# An antibody Fv at the loop tryptophan of a PIN-like protein

A tryptophan, set in a loop among helices rich in glutamate, was the most distinctive residue of the site. It belonged to a bacterial DUF5615 family PIN-like protein, the target of an antibody Fv made of heavy-chain (HC) and light-chain (LC) variable domains.

Target sequence: MKILLDHNLDRRLKNSLSDFECWTTQEMGWSNAQNGELLSLAEVEGFAVLLTADANIKAQQNLSGRLISVLVLRALNNRLVTHIEMLEDVRSELSKIRKGEVVEIFHR

Starting design: VH: EVQLVESGGGLVRPGRSLRLSCTVSGFLFHYYPMSWVRQAPGKGLEWISFIGDEKNGETKEYAASVKGRFTISRDDSKNIAYLQMNSLKTEDTAVYYCTRAVGSDSPSGYAAYFNVWGQGTTVTVSS VL: DIQMTQSPSSLSASVGDRVTITCRTSQDISDKLAWYQQKPGKAPKLLIFDADDLRTGVPSRFSGSGSGTVFTLTISSLQPEDFAAYYCQQYYNFPPTFGQGTRLEIK

Folding the sequences together gives this model.
């Protein structure tokens, strides 16, 4: 499963996802891509999931018919340590997420 | 899968022309700048040409060693980049690599590193 | 044009060794430096960008450091598959320029 970390996540988070093929928008050269364009770029390059902290993506984007899914991290802050604490839930959702789905994961 | 496949290399005499093609797949071609990098036998890497993405007007740039003789172009509808090489010299003998470029947040705005490379096509210029 | 000088030009090392390759630039390029690996008969592959950011899929024994005018590529424990040429490249200013290369041979 090929996972893309959005540029609103700390790039070091991929080091805690080494059990997956995890890429960053920075290394792809996509740091300035808008959400619709970002999803299209990622989909064409075979990404299955976009991992993001952008809570607005669900309301802004229609993923119906897309091959890529979105997993949204919802927390009071977006610090690396907070997102690391969510990774067990992230792994659980990755095992069951379906094409074109937007799933939100909340930090306690 | 992202792929860059070069073609059009061969043996030619000095003063003649060749056109190299780079057929791309697995990515949105119009979004990316493209470049050609060459490597003479037993030598290092030399950047030779750059063409910008659609949004940046497909701006073309050349190394001094090829400027005026080589022309880079692209056809976004066909997913092909080209390098027209005219007035070939023996020092143009090299493996020619097509590359996908990633722009940098540098003062120049056109600085780039190359995150995907084709397998290369060999051009030999000899009498 | 920004001049790029690699040292050493070649070296021989044994499996398990720590290897360091240096790239020096003729002017400050901030962190806009990439490292490439090229195995015999193959195209180059990007290893590192922005001086120290490891491309996904590159083994963690590879690391980069430096900023300004002096940069290093380090292989912490050399493996047989690391036998290759290595190139640095700046992308701070046009035109992009490469170092002359470093050939790493396994003893």
């Amino acid at each position: 499963m090929k996972i893309l970390l959005d540029h609103n996540l700390d790039r070091r988070l991929k080091n805690s996802l080494s059990d997956f093929e995890c890429w960053t928008t920075q290394e792809m050269g996509w740091s300035n891509a808008q959400n619709g364009e970002l999803l299209s770029l990622a989909e064409v390059e075979g990404f299955a999931v976009l991992l993001t902290a952008d809570a607005n993506i669900k309301a802004q984007q229609n993923l119906s018919g897309r091959l890529i899914s979105v997993l949204v991290l919802r927390a009071l802050n977006n610090r690396l340590v907070t997102h690391i604490e969510m990774l067990e839930d992230v792994r659980s959702e990755l095992s069951k997420i379906r094409k074109g789905e937007v799933v939100e994961i909340f930090h306690r | 899968e992202v792929q860059l496949v070069e073609s059009g290399g061969g043996l030619v005499r000095p003063g003649r022309s060749l056109r190299l093609s780079c057929t791309v797949s697995g990515f949105l071609f119009h979004y990316y700048p493209m470049s050609w990098v060459r490597q003479a036998p037993g030598k290092g890497l030399e950047w030779i040409s750059f063409i910008g993405d659609e949004k940046n007007g497909e701006t073309k740039e050349y190394a001094a060693s090829v400027k005026g003789r080589f022309t880079i172009s692209r056809d976004d509808s066909k997913n092909i980049a080209y390098l027209q090489m005219n007035s070939l010299k023996t020092e143009d003998t090299a493996v020619y690599y097509c590359t996908r470029a990633v722009g940098s947040d540098s003062p120049s705005g056109y600085a780039a590193y190359f995150n995907v490379w084709g397998q290369g096509t060999t051009v030999t210029v000899s009498s | 044009d920004i001049q790029m000088t690699q040292s050493p030009s070649s070296l021989s090392a044994s499996v398990g060794d720590r290897v360091t390759i240096t790239c020096r630039t003729s002017q400050d390029i901030s962190d806009k430096l990439a490292w490439y690996q090229q195995k015999p008969g193959k195209a180059p592959k990007l290893l590192i960008f922005d001086a120290d950011d490891l491309r996904t899929g590159v083994p963690s024994r590879f690391s980069g450091s430096g900023s300004g005018t002096v940069f290093t590529l380090t292989i912490s424990s050399l493996q047989p598959e690391d036998f290759a040429a290595y190139y640095c490249q700046q992308y701070y200013n046009f035109p992009p320029t490469f170092g002359q290369g470093t050939r790493l041979e396994i003893k």

All structures and changes in binding described here were computed, not measured. Numbering runs sequentially along each chain rather than by an antibody convention, and residues without an HC or LC label belong to the target.

In the starting model, the heavy chain's first hypervariable loop, CDR-H1, lay across Trp30 and the helical stretch from Glu37 to Glu45, while HC Arg100 paired with Glu45. The light chain met a second patch, including Arg11, Lys14, Trp23 and Glu27, mainly through CDR-L2. Each step introduced one or more replacements into the template, meaning the best design so far, and was judged against it.

## The heavy-chain loops

Step 1 concerned HC Tyr32His, in CDR-H1. Relative to the template, predicted affinity for the target was greatly lowered. The tyrosine had rested against Trp30 and formed hydrogen bonds to both Trp30 and Glu45, whereas the histidine variant could not be placed reliably on the target. The shorter side chain may have failed to sustain that network in the starting background, and the template stayed as it was.

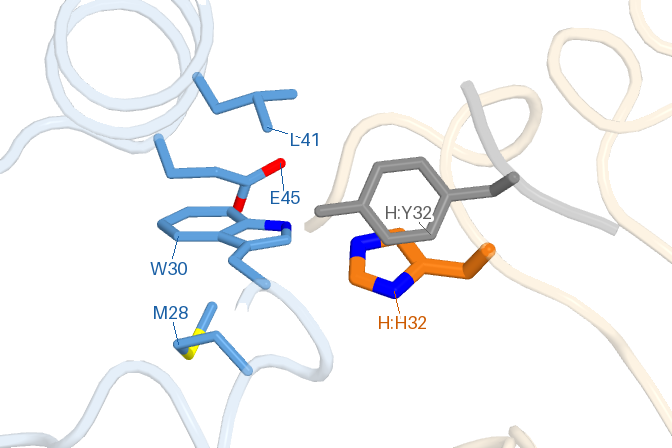
HC Tyr32His is shown with target Met28, Trp30, Leu41 and Glu45, the old side chain in gray, the new one in orange and the target residues in blue. Only one of the repeated predictions is pictured each time, with dashes for its possible hydrogen bonds; the description keeps to bonds found in a majority of the models.

Step 2 combined HC Tyr113Phe in CDR-H3 with LC Leu54Gln in CDR-L2, and the pair appeared to leave predicted affinity higher. HC residue 113 grazed Gln26 and Glu27 with or without its hydroxyl. LC residue 54 kept its hydrogen bond to Lys14, which ran through the backbone and so needed no particular side chain. Elsewhere, LC Phe49 gained packing against Gln26, and LC Asp53 against Arg11. The light chain may have settled more closely onto the target, although neither replacement could be credited alone. Both entered the template.

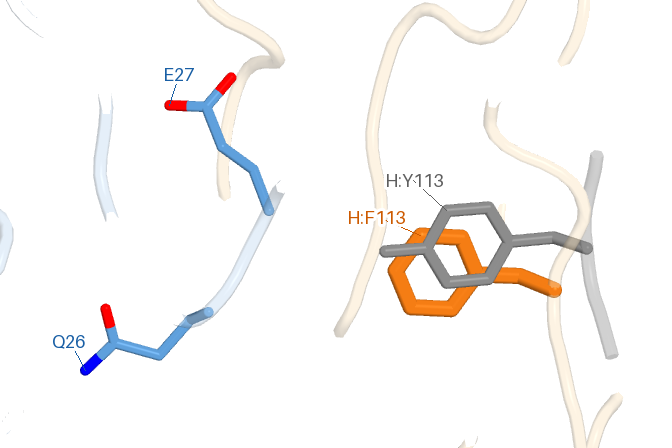
HC Tyr113Phe is shown beside target Gln26 and Glu27.

In step 3, the HC Lys55Tyr variant was assessed, and it was predicted to bind far less strongly than the template. In the template, this CDR-H2 lysine had formed a salt bridge with Glu37; the tyrosine found no lasting contact. An uncharged ring cannot balance a carboxylate, so the lost ion pair was a likely cause. The lysine was retained.

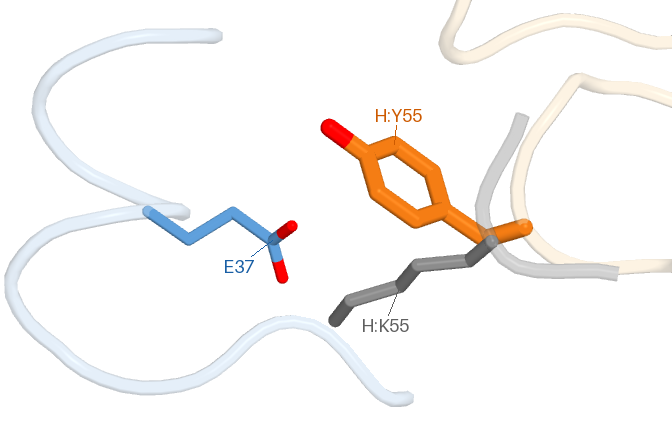
HC Lys55Tyr is shown beside target Glu37.

Introduced again in step 4, now into the template from step 2, HC Tyr32His was an improvement for predicted binding. Histidine kept the hydrogen bond to Trp30 but gave up the tyrosine's packing there and its bond to Glu45, so the contacts did not explain the gain. Only HC Tyr113Phe and LC Leu54Gln distinguished this variant from that of step 1, which suggested that the effect depended on the surrounding sequence. HC His32 was carried forward.

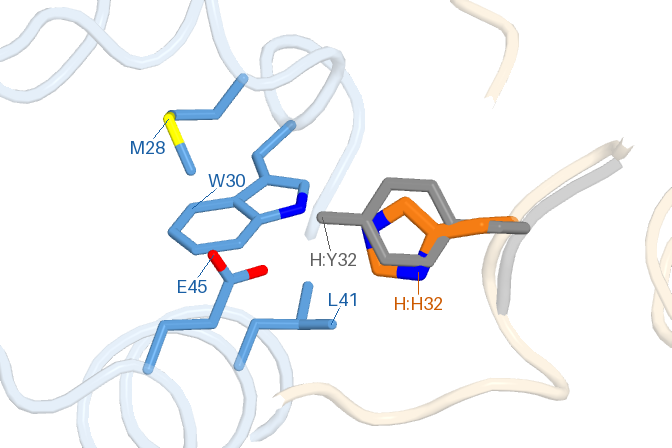
HC Tyr32His is shown among target Met28, Trp30, Leu41 and Glu45.

## The light-chain framework beside Gln26 and Glu27

With LC Phe49Trp in place in step 5, the target was predicted to be engaged about as well as by the template. The phenylalanine had lain against Gln26 and Glu27, and the larger indole kept both contacts while also reaching Arg11. There was apparently room for a bigger ring, but little reward for covering more of this polar surface. The template kept phenylalanine.

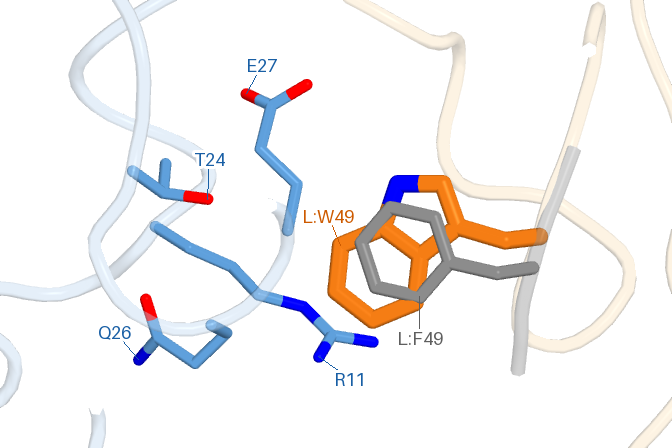
LC Phe49Trp is shown with target Arg11, Thr24, Gln26 and Glu27.

## CDR-H1 and the base of CDR-H3

In step 6, HC Tyr31Glu rendered the binder far less potent in predicted binding. The tyrosine ring had nestled against Trp30, Glu37 and Leu41, and with glutamate no dependable arrangement of the complex emerged. The loss of a broad aromatic surface probably mattered, and a negative charge next to Glu37 may have added repulsion. The replacement was dropped.

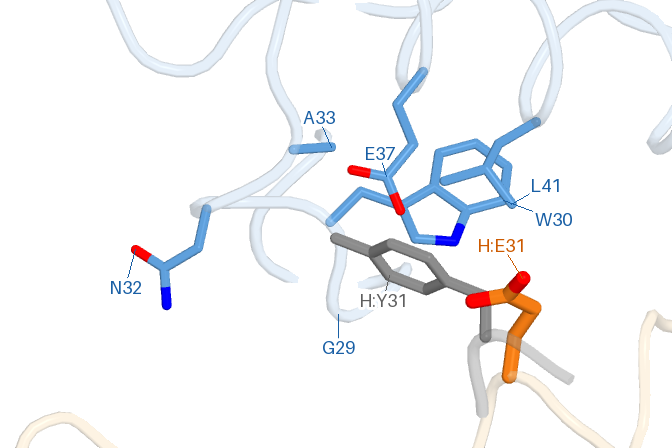
HC Tyr31Glu is shown with target Gly29, Trp30, Asn32, Ala33, Glu37 and Leu41.

Step 7 brought HC Arg100Gln, at the start of CDR-H3, and computed affinity fell far below that of the template. The arginine had made a salt bridge with Glu45, against which HC Val2 and HC Phe27 also rested. The glutamine variant had no well-defined position on the target. Glutamine can donate hydrogen bonds but carries no charge, and a partly covered carboxylate presumably needed a positive partner. Arginine stayed.

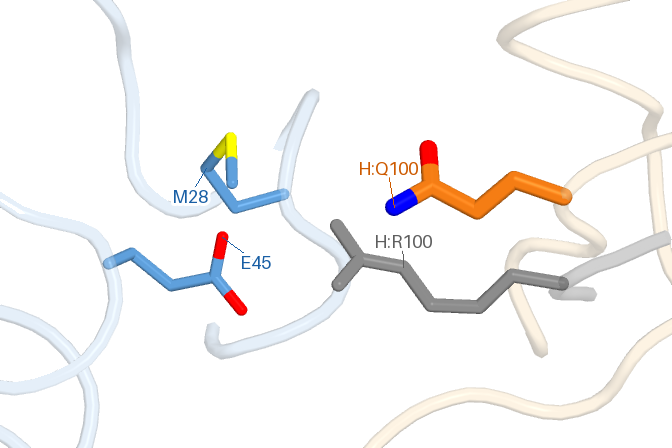
HC Arg100Gln is shown with target Met28 and Glu45.

HC Phe113His, in step 8, appeared to leave predicted affinity much lower. The phenylalanine had only brushed Gln26, yet with histidine the modelled complex became uncertain. So light a contact did not account for so large a loss. The ring may instead have supported CDR-H3 or the pairing of the chains, a role less suited to a smaller, more polar imidazole. The template was unchanged.

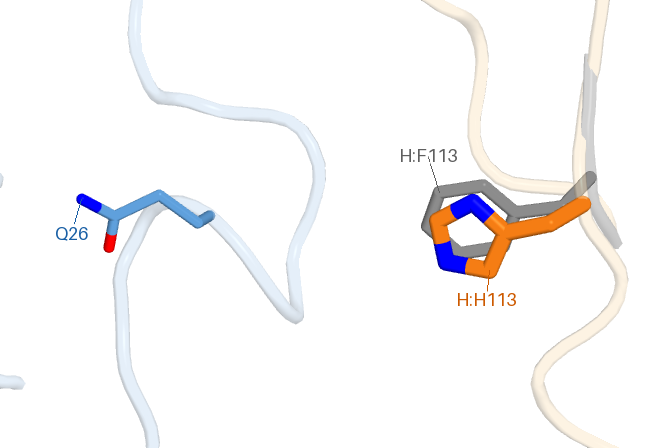
HC Phe113His is shown beside target Gln26.

Step 9 assessed HC Phe113Val, and this variant was expected to bind far more weakly than the template. The glancing contact with Gln26 again gave way to a complex that could not be modelled with confidence. Valine is nonpolar but short and branched, which suggested that size or shape mattered here as well as hydrophobicity. It was not adopted.

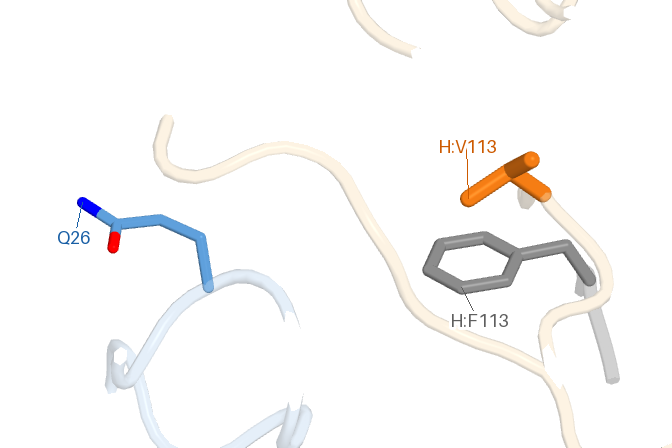
HC Phe113Val is shown beside target Gln26.

Introduced in step 10, HC Tyr31Ser was a major setback for predicted binding. Without the ring that had covered Trp30, Glu37 and Leu41, no trustworthy binding geometry was found. Because serine is neutral, charge repulsion could not explain the losses from both replacements at this position; missing aromatic packing was the likelier common cause. The tyrosine remained.

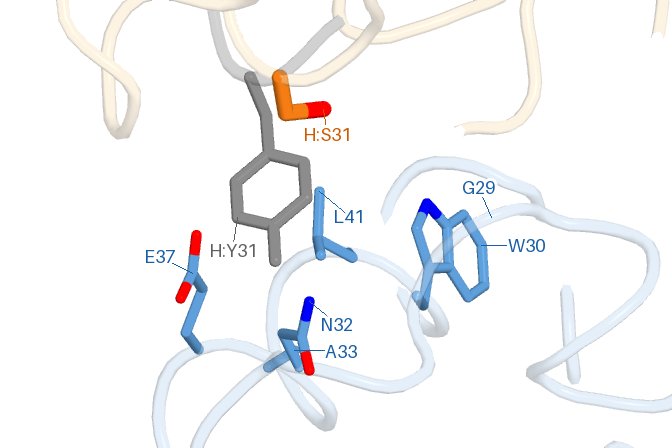
HC Tyr31Ser is shown with target Gly29, Trp30, Asn32, Ala33, Glu37 and Leu41.

With HC His30Tyr in place in step 11, the target was engaged better than by the template, according to the prediction. The histidine had made no persistent contact, whereas the longer tyrosine just reached Glu37. Across the interface, LC Asp50 also came to rest against Arg11. The benefit may have come from extending the edge of CDR-H1 or from a small shift in the seating of the Fv. HC Tyr30 joined the template.

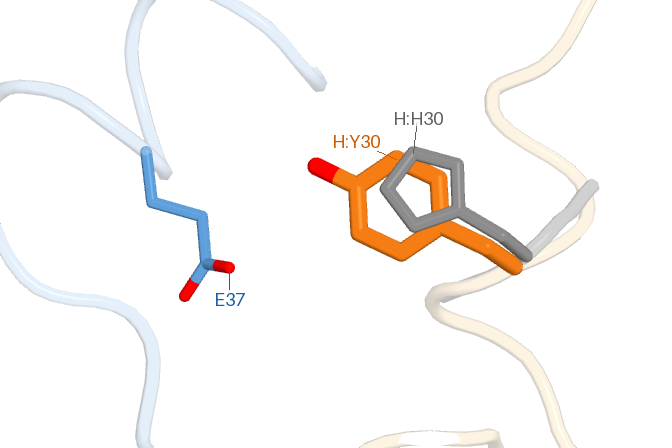
HC His30Tyr is shown beside target Glu37.

## CDR-H3, CDR-L2 and the basic patch

In step 12, HC Phe113Pro together with LC Asp53Gly rendered the binder much less potent in computed binding. The phenylalanine had skimmed Gln26 and Glu27, while the aspartate had lain against Arg11 and formed salt bridges with Arg11 and Lys14. The variant could not be positioned with any assurance. Glycine removed the countercharge for this basic patch, and proline removed an aromatic ring while restricting the backbone. Either could have been responsible, and neither was kept.

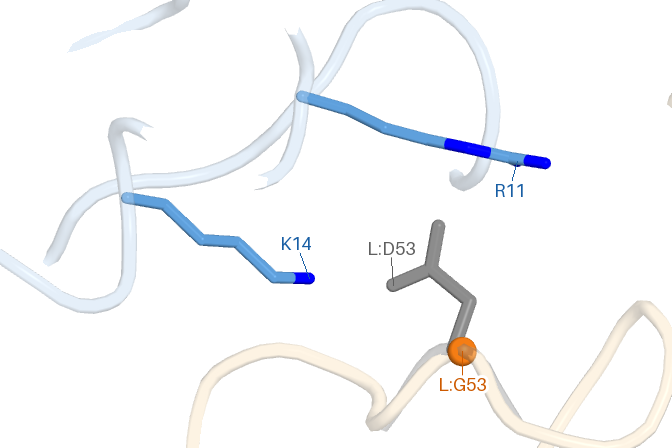
LC Asp53Gly is shown with target Arg11 and Lys14, the variant superimposed on the earlier design's pose.

Step 13 concerned HC Asp105Gly, within CDR-H3. Relative to the template, predicted affinity was lowered. Neither residue held a steady contact with the target, so the contacts offered no explanation. Glycine may have made the loop more flexible and thus costlier to order on binding. The aspartate was retained.

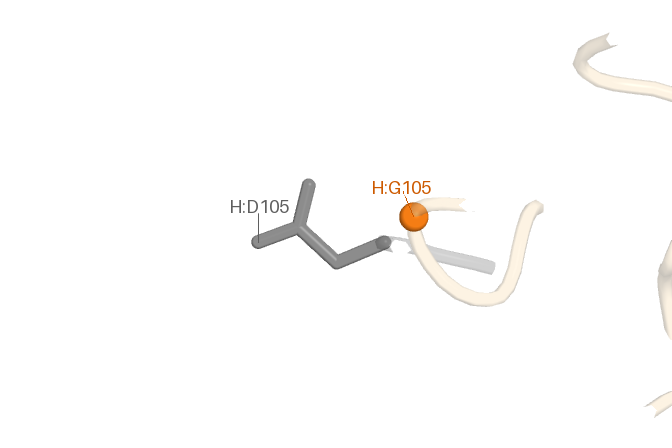
HC Asp105Gly is shown, with no target residue close enough to be drawn.

In step 14, HC Phe113Met seemed to leave modelled affinity lower. Where phenylalanine had lightly touched Gln26 and Glu27, methionine brushed only Glu27. Around Arg11, LC Asp52 gained a salt bridge while LC Asp50 lost its packing. The decline was milder than with histidine or valine, consistent with a long nonpolar chain standing in partly for the ring. Phenylalanine stayed in the template.

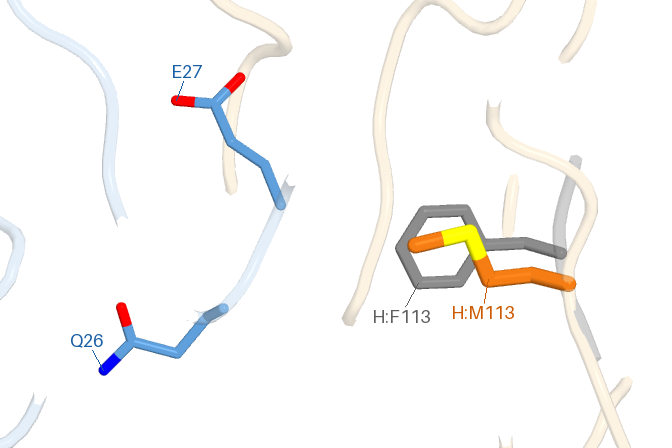
HC Phe113Met is shown beside target Gln26 and Glu27.

## CDR-H2 at the rim

Step 15 assessed HC Asp53Asn together with HC Glu58Tyr, and the variant was predicted to bind more strongly than the template. Neither position made a stable contact with the target before or after, leaving no direct explanation. Both replacements removed negative charge from CDR-H2, which may have eased repulsion from the acidic surface around Glu37. Their contributions could not be separated, and both were kept.

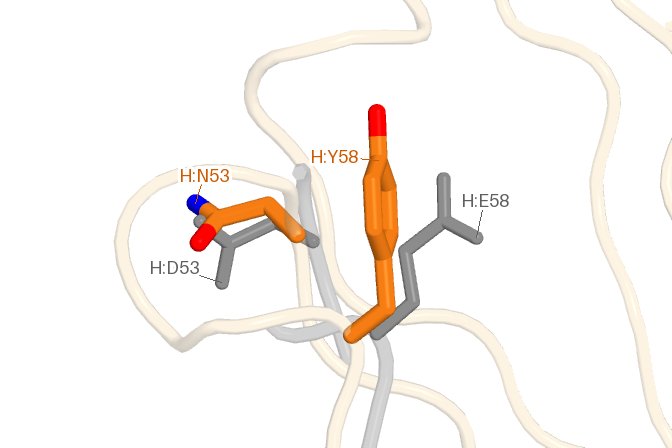
HC Asp53Asn and HC Glu58Tyr are shown, with no target residue near enough to be drawn.

## The interface as a whole

The design from step 15 was the best overall, and was predicted to bind far better than the starting Fv. It carried HC His30Tyr, HC Tyr32His, HC Asp53Asn, HC Glu58Tyr, HC Tyr113Phe and LC Leu54Gln.

Final design: VH: EVQLVESGGGLVRPGRSLRLSCTVSGFLFYYHPMSWVRQAPGKGLEWISFIGNEKNGYTKEYAASVKGRFTISRDDSKNIAYLQMNSLKTEDTAVYYCTRAVGSDSPSGYAAFFNVWGQGTTVTVSS VL: DIQMTQSPSSLSASVGDRVTITCRTSQDISDKLAWYQQKPGKAPKLLIFDADDQRTGVPSRFSGSGSGTVFTLTISSLQPEDFAAYYCQQYYNFPPTFGQGTRLEIK

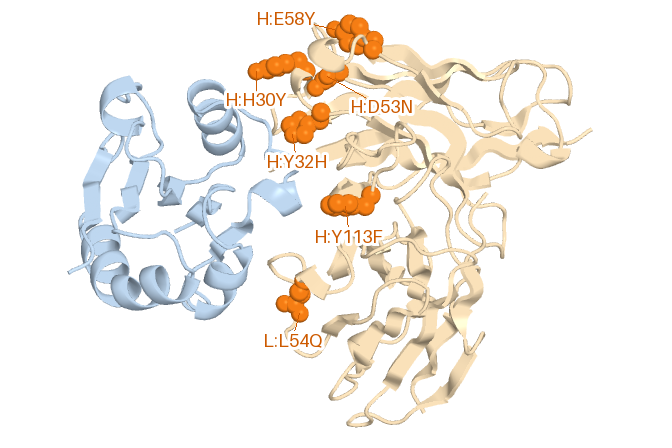
The whole final complex is shown with the target in pale blue, the binder in pale orange and the side chains that differ from the start as orange spheres.

In this confidently modelled interface, HC Tyr30 formed a hydrogen bond to Glu37, as did HC Asp105 to Asn32, and LC Asp50 made a salt bridge with Arg11. HC Leu28 still lay against Ser40, Leu41 and Val44, and LC Thr56 still bonded to Lys14, Glu27 and the backbone of Cys22, although neither binder residue had been varied.

On the tryptophan and acidic side of the site, the predictions favored an aromatic ring at HC 31 against Trp30 and Leu41, with positive partners for the glutamates: HC Arg100 for Glu45 and HC Lys55 for Glu37. They preferred tyrosine at HC 30 and a hydrogen-bonding ring at HC 32, where histidine helped only after step 2. On the basic side, the favored designs set LC Asp50 against Arg11 and LC Asp53 against Arg11 and Lys14, while phenylalanine and tryptophan served about equally at LC 49.

Beyond the main contacts, the predictions favored phenylalanine at HC 113, aspartate over glycine at HC 105, and the uncharged pair HC Asn53 and HC Tyr58. They weighed most heavily against removing the ring at HC 31, neutralizing HC Lys55 or HC Arg100, and placing a smaller side chain such as valine or histidine at HC 113.